Antibody Fv recognition of an NYN domain-containing protein

Target, NYN domain-containing protein (its residues carry no prefix): MKTIVLIDGGHLRVLARQAGLIYDADLIEAVGLGCVDRAEALIRIQYYDCVPFNGVVRLPVTGVERDFAGTDRWLYDLSERDYMMVRLGTLKFRGFKPRALPLAPGLTDDDFRPDFEQRGLDLRIGLDIADIVSQRSAERLIWVTGDPGLAPAFEHARQRGLQVIVVTFPGQRVPPELLWAADVNRRMEWPAN

Starting Fv (heavy chain H: and light chain L:, each numbered sequentially): VH: QVQLKQSGAELMKPGASVKISCKATGYNVADYYMEWVKQRPGHGLEWIGEIMTKLDIINYNEKFKGKATLTADTSSNTAYMQLSSLTSEDSAVYYCARGPDYDSYYPGNGPFEFWGQGTSVTVSS VL: DIQLTQSPASLSASVGETVTITCRASGNADDFIAWYQQKQGKSPQLLVYNADNLADGVPSRFSGSGSGTQYSLKINSLQPEDFGNYYCQHNNNARHTFGGGTKLELK

Here is the predicted structure of the unmutated complex.
């Protein structure tokens, strides 16, 4: 059966940290390849993530400018791997949120966290699934995520005759909504890291 | 204004246990990973482990599993590391350090920006 | 885990000189390299993160560079306060490793 794997990078990264793992292109590739069964014909692994925010912002208490900078070189390395398709959203800086309310006197800049909004990623995933369904480019979707917010897109794929597999790892808390959106819960061990 | 204040020096007998405290001021300990580091005289730095209470995450360097136990008390804004079954190899300076925010979006982000002053543990022979 | 090899292990230099300390990773570190300074009897202080980003309050005479498996810390025009120990660190998710350190001494 022709199979496409979809990986939610933000979710996988958190699961990997809970499992005590390095998060790099090798791990992501091993997960994408390892979740595919012998009877499945892998077409593509679609990895979804955001680039780091880059820019200068003013800190909320002192007003001092801070340069936010991150590296995306590892995403370029990942994009060169066989079967790998990297799909990127952006992070929008929306200011600082207090960590606790109400605000107390004597706050520091670290009593606030930067508020980053992921822009376009969920929409991208939903459109990609709709395109796969419309073009019949796969018969089976393998979903590596813990976010039930995309369950409607996978339910749509199932209603259109695609099989949906959700991949889960040991110790993962799995919301029932993910299981209800899938035909198969494929339990996977973490690759050696 | 961010400060990590560690408990004072400890002189211990072999086989005992010691608990080192790391009190955070200027931020809420539950909002960041807390990292622990060992430094023996004439040796470099060695990562022990981390704790993030908001996410129920505790990770250990394999070398320290069974030796170190990490906990935190959000009501007192204090993190703790307990070292068990002390030997002379455990004589070192131990640091707590603040790691990344619980809501980090990037792999590998998490330099240790703020460090405690260190706690010297000496195990007599 | 990614192992880090720092060189040189020790280095003597005069005020005003430019020095470079290197950090070799056993595998691709993906630019997730930080550098710390530790003066005698003090805790480490962050200088550089993500290979080339200067931490807040760090003088511009410090700079980091590198990619893949090779990284370096450069200190231009050494000042008396720059002597001490320097450590590189690989930070990736739940894994943290340190280099063996470099002692920078006044000569």
């Amino acid at each position: 059966m022709k199979t496409i794997v979809l990986i939610d990078g933000g979710h996988l990264r958190v699961l990997a940290r809970q499992a005590g793992l390095i998060y790099d292109a090798d791990l992501i590739e091993a997960v994408g390849l390892g979740c595919v069964d012998r009877a499945e014909a892998l077409i593509r692994i679609q990895y979804y993530d955001c680039v780091p925010f880059n820019g200068v912002v003013r800190l909320p208490v002192t007003g001092v400018e801070r340069d936010f900078a991150g590296t995306d070189r590892w995403l370029y390395d990942l994009s060169e791997r066989d079967y790998m398709m990297v799909r990127l959203g952006t992070l929008k800086f929306r200011g600082f949120k207090p960590r606790a309310l109400p605000l107390a006197p004597g706050l520091t800049d670290d009593d606030f966290r930067p508020d980053f909004e992921q822009r376009g990623l969920d929409l991208r995933i939903g459109l990609d699934i709709a395109d796969i369904v419309s073009q019949r480019s796969a018969e089976r979707l393998i979903w590596v995520t813990g976010d039930p917010g995309l369950a409607p897109a996978f339910e749509h794929a199932r209603q259109r005759g695609l099989q949906v597999i959700v991949v889960t790892f040991p110790g993962q808390r799995v919301p029932p909504e993910l299981l209800w959106a899938a035909d198969v819960n494929r339990r996977m061990e973490w690759p050696a890291n | 204004q961010v400060q990590l204040k560690q408990s004072g020096a400890e002189l211990m007998k072999p086989g005992a246990s010691v608990k080192i405290s790391c009190k955070a001021t200027g931020y809420n300990v539950a909002d960041y990973y807390m990292e622990w580091v060992k430094q023996r005289p004439g040796h470099g730095l060695e990562w022990i482990g981390e704790i993030m209470t908001k996410l129920d995450i505790i990770n250990y360097n394999e070398k320290f599993k069974g030796k170190a136990t990490l906990t935190a008390d959000t009501s007192s804004n204090t993190a703790y590391m307990q070292l068990s079954s002390l030997t002379s190899e455990d004589s070192a300076v131990y640091y707590c350090a603040r790691g990344p925010d619980y809501d980090s979006y990037y792999p590998g982000n998490g330099p240790f920006e703020f460090w405690g002053q260190g706690t010297s543990v000496t195990v007599s022979s | 885990d990614i192992q880090l090899t720092q060189s040189p292990a020790s280095l003597s230099a005069s005020v005003g000189e430019t020095v470079t300390i290197t950090c070799r990773a056993s595998g691709n570190a993906d630019d997730f390299i930080a550098w710390y300074q530790q003066k005698q009897g003090k805790s480490p202080q962050l200088l550089v993160y993500n290979a080339d980003n200067l931490a807040d309050g760090v003088p511009s005479r410090f700079s980091g560079s590198g990619s893949g498996t090779q990284y370096s810390l450069k200190i231009n025009s050494l000042q008396p306060e720059d002597f001490g120990n320097y450590y590189c660190q690989h930070n990736n998710n739940a894994r943290h490793t340190f280099g063996g350190g470099t002692k920078l001494e006044l000569k």

All complexes described here are modelled, and all binding outcomes are predictions rather than measurements.

1. Now, when it comes to H:P107G, L:N93S and L:R95P, predicted binding gets much worse than that of the parent, the best design so far. In the parent, H:Pro107 in CDR-H3 rests against Arg13, Tyr23 and Trp74, while L:Asn93 and L:Arg95 in CDR-L3 hydrogen-bond to the backbone at Leu21 and Gly20, respectively. The variant has no reliable docking geometry, perhaps because both loops lose anchors at once.

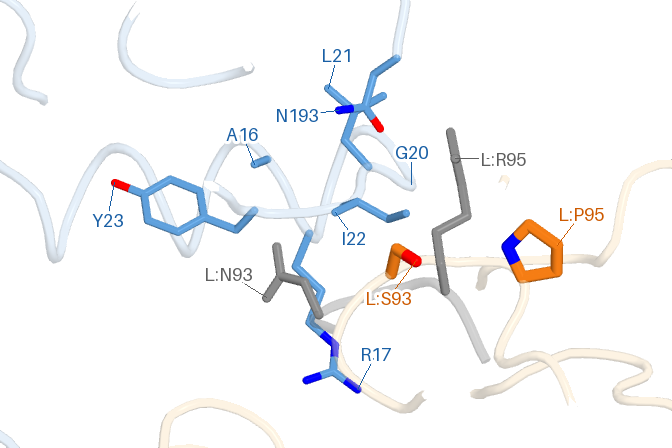
L:N93S and L:R95P are overlaid on the parent's pose near Gly20, Leu21 and Tyr23, with old side chains gray, new ones orange and target residues blue. These views use one predicted model apiece and draw its polar contacts as dashes; the text follows the consensus of the predictions, so the two can differ.

2. The H:E50K, H:P100K, H:Y106G variant is set against the parent, and its predicted binding is far inferior. Again the model cannot place the Fv with confidence. H:Glu50 had paired with Arg17 and H:Pro100 had grazed it, so two lysines there plausibly bring repulsion. Glycine also removes the H:Tyr106 ring from Pro52.

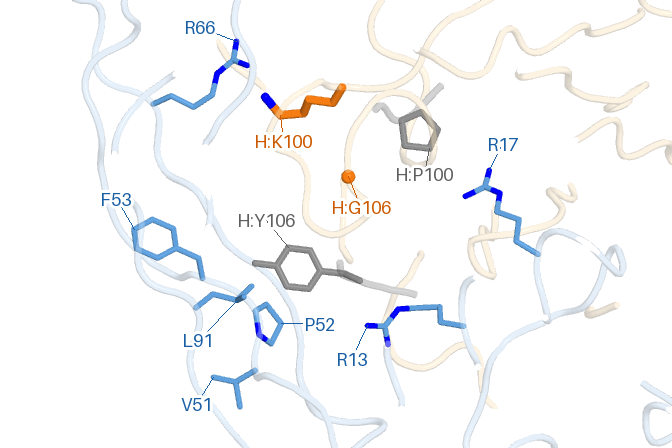
H:Y106G and H:P100K are overlaid on the parent's pose near Arg17, Pro52 and Phe53.

3. The expectation from modelling is that H:D31N, L:N28D and L:N92D together weaken binding. H:Asn31 still lies against Arg99, and L:Asp92 keeps its backbone bond to Tyr23. Although L:Asp28 gains a salt bridge to Arg73, it sits near Asp77, and L:Asp92 near Asp24. Repulsion between carboxylates may outweigh the gain. The starting design remains the parent.

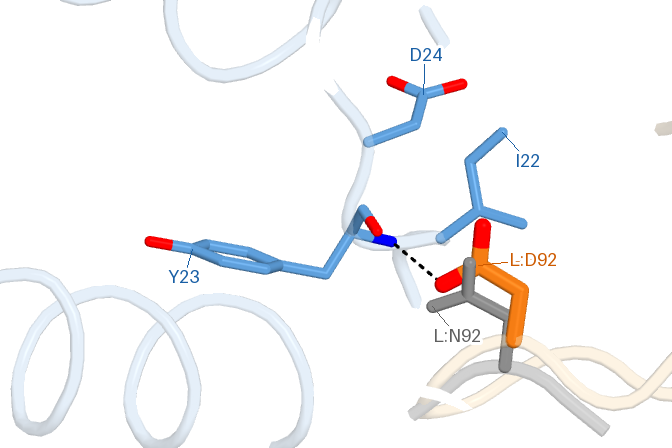
L:N92D is shown with Ile22, Tyr23 and Asp24.

4. For the H:D31Y, H:L55E, H:Y102E variant, the predicted strength of binding grows. H:Tyr102 in CDR-H3 had only brushed Arg99 and Arg113, whereas glutamate forms a salt bridge with Arg99. H:Tyr31 adds a hydrogen bond to that arginine's backbone, and position H:55 stays marginal, near Gln18. Charge complementarity is a likely contributor, though no substitution is isolated. All three are carried forward.

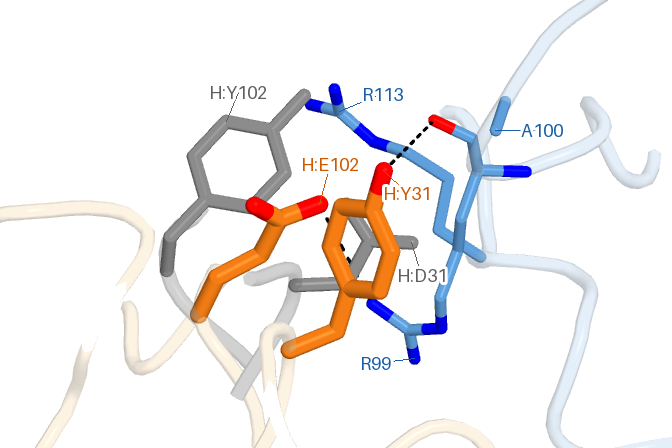
H:D31Y and H:Y102E are shown with Arg99 and Arg113.

5. Checked computationally, H:Y31S, H:P107F and L:D30Y look like an upgrade in binding. H:Phe107 leaves the proline's site for a hydrophobic cluster of Phe53, Phe68, Phe96, Pro114 and Phe116. In CDR-L1, L:Tyr30 replaces a carboxylate that faced Asp77, hydrogen-bonds to Asp77 and Arg81, and keeps the contact with Trp74. These gains apparently outweigh the backbone bond to Arg99 that H:Ser31 gives up. This variant becomes the parent.

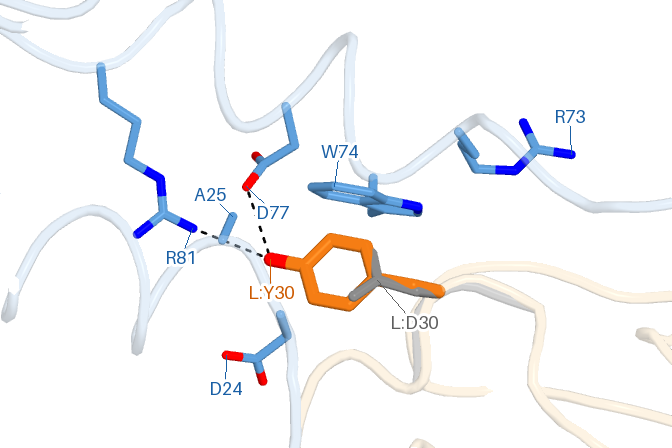
L:D30Y is shown with Asp24, Trp74, Asp77 and Arg81.

6. With H:R98N, L:D31Y and L:D56Y in place, the Fv is predicted to underperform the parent. Each substitution removes a salt bridge: H:Arg98 to Asp110, L:Asp31 to Arg73, and L:Asp56 to Arg66. The tyrosines still lie against those arginines, but the asparagine finds no lasting partner and the Fv shifts on the target. Aromatic contact seems insufficient to repay the combined loss.

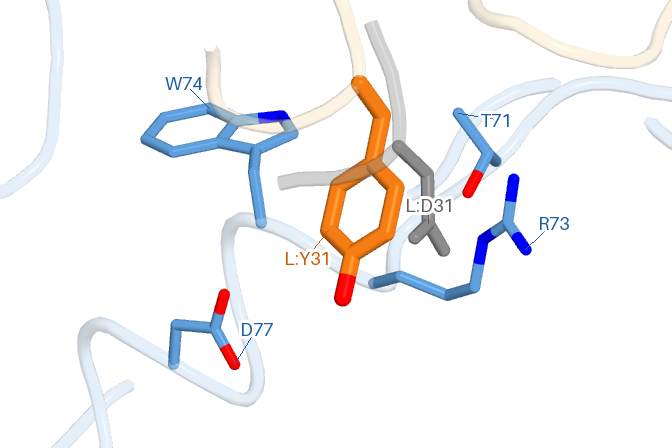
L:D31Y is shown with Thr71, Arg73 and Trp74.

7. When it comes to H:S104Y and H:P111A, predicted binding gets better. H:Ser104 had scarcely reached Arg17, while tyrosine lies against both Arg13 and Arg17, a natural setting for an aromatic ring. Neighbouring H:Tyr105 gains a bond to the Thr71 backbone. Position H:111 makes no steady target contact before or after, so any contribution is probably indirect, through loop shape. Both substitutions join the parent.

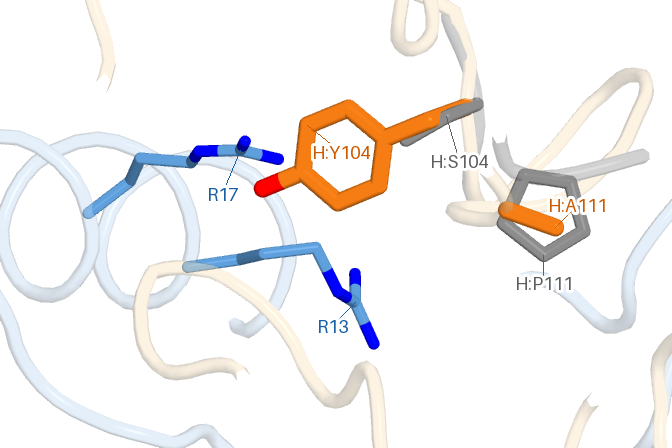
H:S104Y and H:P111A are shown with Arg13 and Arg17.

8. The H:G26S, H:E50L variant is set against the parent, and its predicted binding is about the same. Position H:26 bonds to Thr108 through its backbone, which serine preserves. H:Leu50 abandons Arg17, and the H:Glu35 bridge lapses too, but H:Glu55 takes up that arginine. The acidic partners of Arg17 thus appear partly interchangeable. The parent is retained.

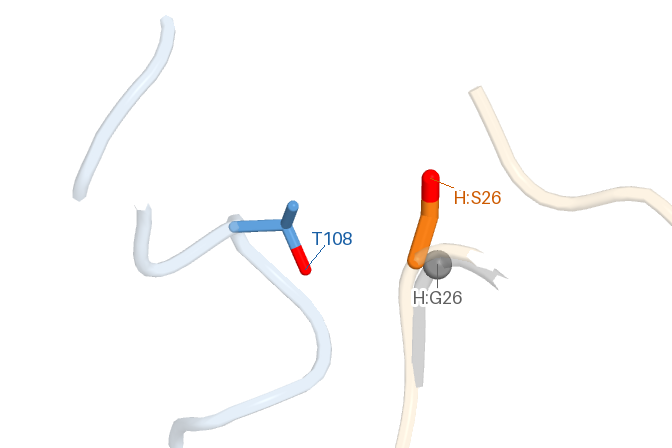
H:G26S is shown with Thr108.

9. Modelling suggests that H:Y106G and L:Y30R together greatly weaken binding. In this parent, H:Tyr106 hydrogen-bonds to Arg13 and Asp49, lies against Cys50 and Leu91, and pairs with the Phe53 backbone. Glycine keeps none of this. L:Arg30 forms salt bridges to Asp24, Asp26 and Asp77, but approaches the like charge of Arg81. The new ion pairs do not rescue the variant, possibly because the lost tyrosine is a central anchor.

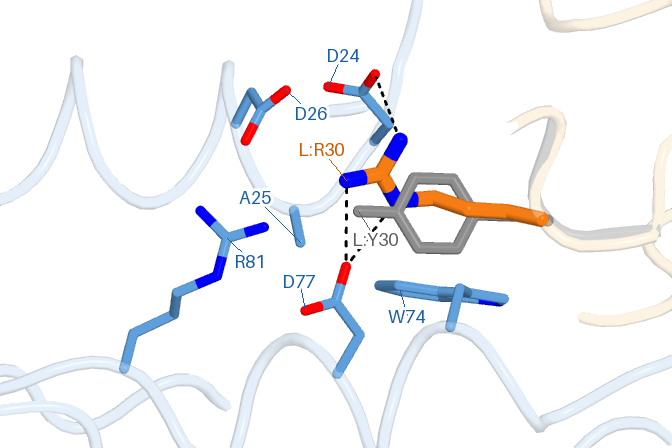
L:Y30R is shown with Asp24, Asp26, Asp77 and Arg81.

10. For the H:D56Q, L:F32Y, L:N92Y variant, the computed strength of binding shrinks. H:Gln56 in CDR-H2 gives up the aspartate's salt bridge to Arg173. L:Tyr32 still meets Thr71 but loses the phenylalanine's contact with Trp74, while L:Tyr92 merely reproduces the asparagine's contacts with Ile22 and Tyr23. Either loss could contribute, and the parent stands.

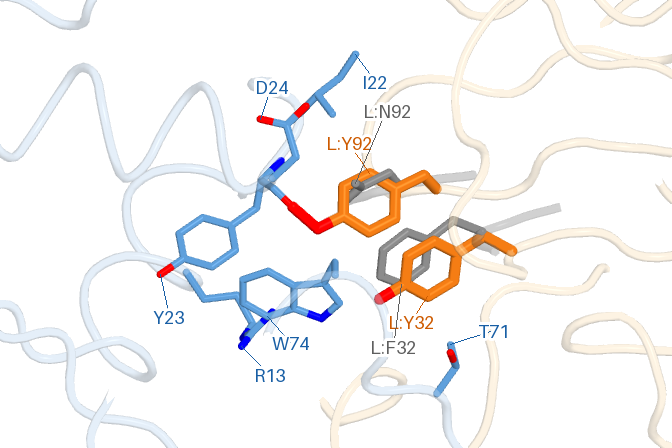
L:N92Y and L:F32Y are shown with Ile22, Tyr23, Thr71 and Trp74.

11. Assessed in the model, H:Y106W and L:N53D look like a downgrade in binding. Tryptophan keeps the Phe53 backbone pairing and the contacts with Cys50 and Leu91, and reaches Val51 and Phe116, yet loses the hydrogen bonds to Arg13 and Asp49. Since position L:53 only grazes Ala69 in either form, the likelier reading is that this site prefers the tyrosine hydroxyl to extra bulk.

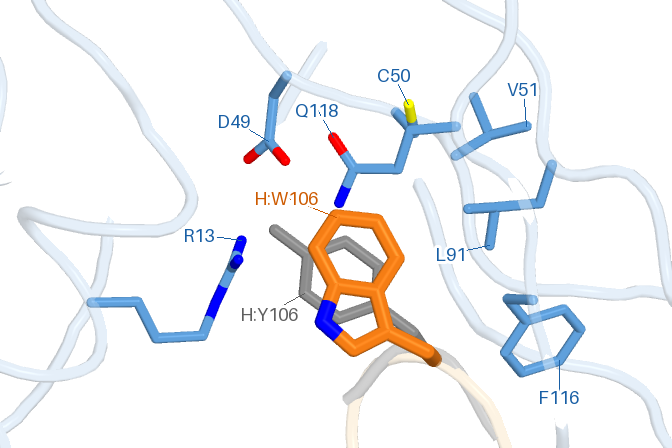
H:Y106W is shown with Arg13, Asp49, Cys50, Leu91 and Phe116.

12. With H:Y32S, H:K54S and H:Y106G in place, the Fv is expected to bind less well than the parent. H:Ser54 removes a positive charge from beside Arg99 and Arg113, which in principle helps. However, H:Ser32 loses the tyrosine's hold on Arg99 and Asp110, and H:Gly106 vacates its site. The Fv moves and the H:Arg98 bridge to Asp110 breaks, suggesting that the two rings help fix its orientation.

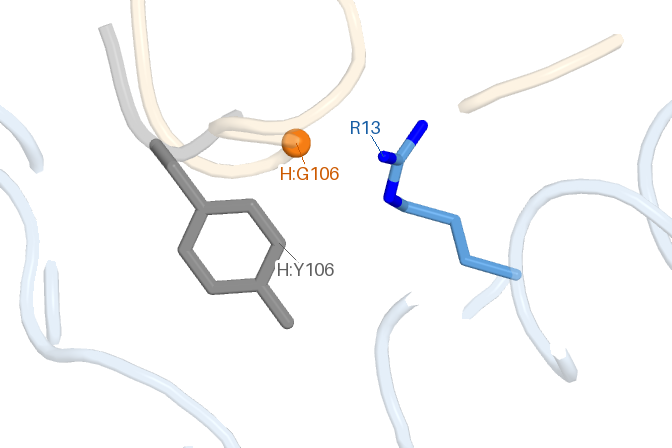
H:Y106G is shown near Arg13, with the parent overlaid on the new pose.

13. As for H:Y32S, H:Y106G and L:N92T, predicted binding gets much worse. The same two rings are missing, and the Fv again shifts. L:Thr92 still touches Ile22 but loses the asparagine's packing and backbone bond at Tyr23. The steeper fall than in step 12 could reflect this extra loss, the retained H:Lys54, or both.

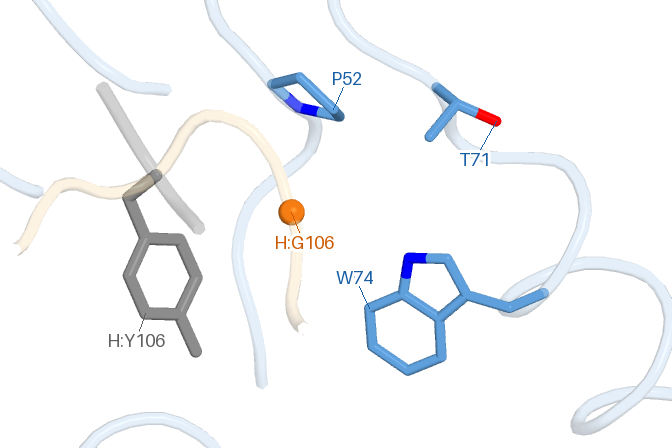
H:Y106G is shown near Pro52, Thr71 and Trp74, with the parent overlaid on the new pose.

14. The H:I57Y, L:D31L variant is set against the parent, and its predicted binding is essentially indistinguishable. H:Tyr57 extends the isoleucine's contact with Gln18 to Arg17. L:Leu31 stays against Thr71 and Arg73 without the aspartate's hydrogen bond and salt bridge. Either those polar bonds contribute little or the added packing offsets them. Neither substitution is kept.

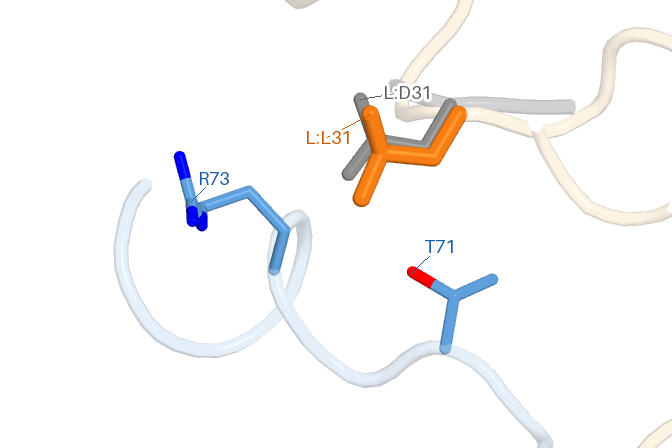
L:D31L is shown with Thr71 and Arg73.

15. The prediction is that H:Y27I, H:S31Y and H:N59L leave binding roughly unchanged. H:Ile27 settles against Asp110, which the tyrosine had only skimmed, and H:Tyr31 meets Arg99 as serine did. H:Leu59 exchanges a hydrogen bond to the Arg17 backbone for contact with Gly20. These positions appear tolerant, and the parent is unchanged.

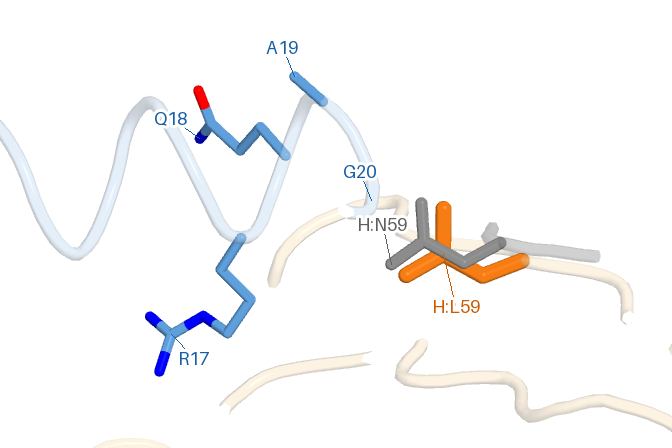
H:N59L is shown with Arg17, Gln18 and Gly20.

16. For the H:G26D, H:I57L variant, the predicted strength of binding persists at about the parent's level. H:Asp26 keeps the backbone bond to Thr108 and adds packing there, while H:Leu57 touches Arg17 as well as Gln18. Both H:Glu35 and H:Glu50 lose their bridges to Arg17 at no evident net cost, which the contacts do not fully explain. The parent stays.

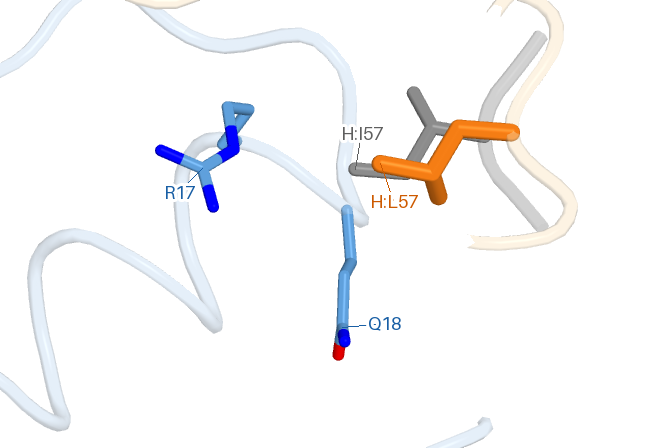
H:I57L is shown with Arg17 and Gln18.

17. Examined computationally, H:S31Q, H:I57T and H:Y105K look like a step down in binding. H:Gln31 and H:Thr57 preserve the contacts with Arg99 and Gln18. H:Tyr105, however, had nestled among Arg13, Pro52 and Trp74, hydrogen-bonding to Trp74 and the Thr71 backbone. Lysine only grazes Arg13, a like charge, so the missing ring is the most probable cause.

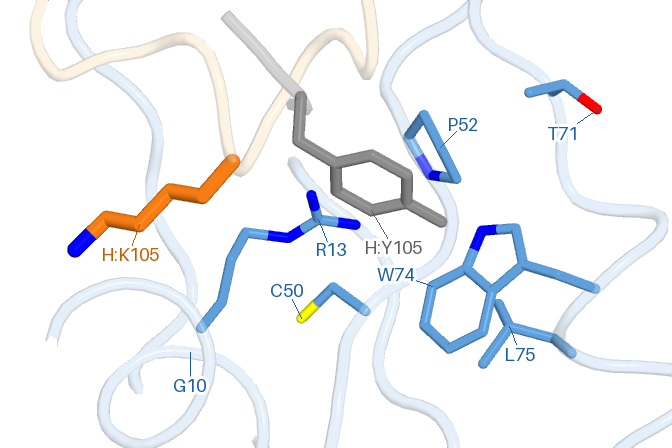
H:Y105K is shown with Arg13, Pro52, Thr71 and Trp74.

The best design overall is that of step 7, which is predicted to bind far better than the starting Fv, with a confidently modelled interface. Relative to the start, it carries H:D31S, H:L55E, H:Y102E, H:S104Y, H:P107F, H:P111A and L:D30Y.

Final Fv: VH: QVQLKQSGAELMKPGASVKISCKATGYNVASYYMEWVKQRPGHGLEWIGEIMTKEDIINYNEKFKGKATLTADTSSNTAYMQLSSLTSEDSAVYYCARGPDEDYYYFGNGAFEFWGQGTSVTVSS VL: DIQLTQSPASLSASVGETVTITCRASGNAYDFIAWYQQKQGKSPQLLVYNADNLADGVPSRFSGSGSGTQYSLKINSLQPEDFGNYYCQHNNNARHTFGGGTKLELK

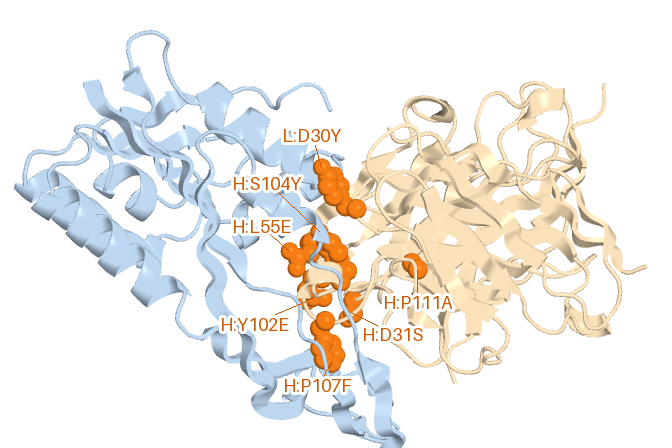
The whole final complex is shown with the target pale blue, the binder pale orange and the side chains that differ from the start as orange spheres.

For this target, the predictions favor an aromatic CDR-H3 flanked by well-matched charges, although the substitutions came in groups and individual roles are inferred. Tyrosine suits H:104 against Arg13 and Arg17, H:105 beside Pro52 and Trp74, and H:106, where it can bond to Arg13 and Asp49. Phenylalanine at H:107 fills the cluster around Phe53, Phe96 and Phe116. Acidic residues at H:101 to H:103 complement Arg99 and Arg113, with H:Tyr32 and H:Arg98 holding Asp110 nearby.

On the light chain, the models favor tyrosine at L:30 for the mixed charges of Asp77 and Arg81, phenylalanine at L:32 against Trp74, and CDR-L3 residues that hydrogen-bond to the backbone from Gly20 to Tyr23. Positions H:26, H:31, H:57 and H:59 appear permissive, and individual salt bridges to Arg17 seem replaceable.

The predictions argue against removing the CDR-H3 tyrosines or enlarging H:Tyr106, placing lysine near Arg13 or Arg17, adding carboxylates beside Asp24 or Asp77, and giving up the salt bridges to Asp110, Arg73 and Arg66 all at once.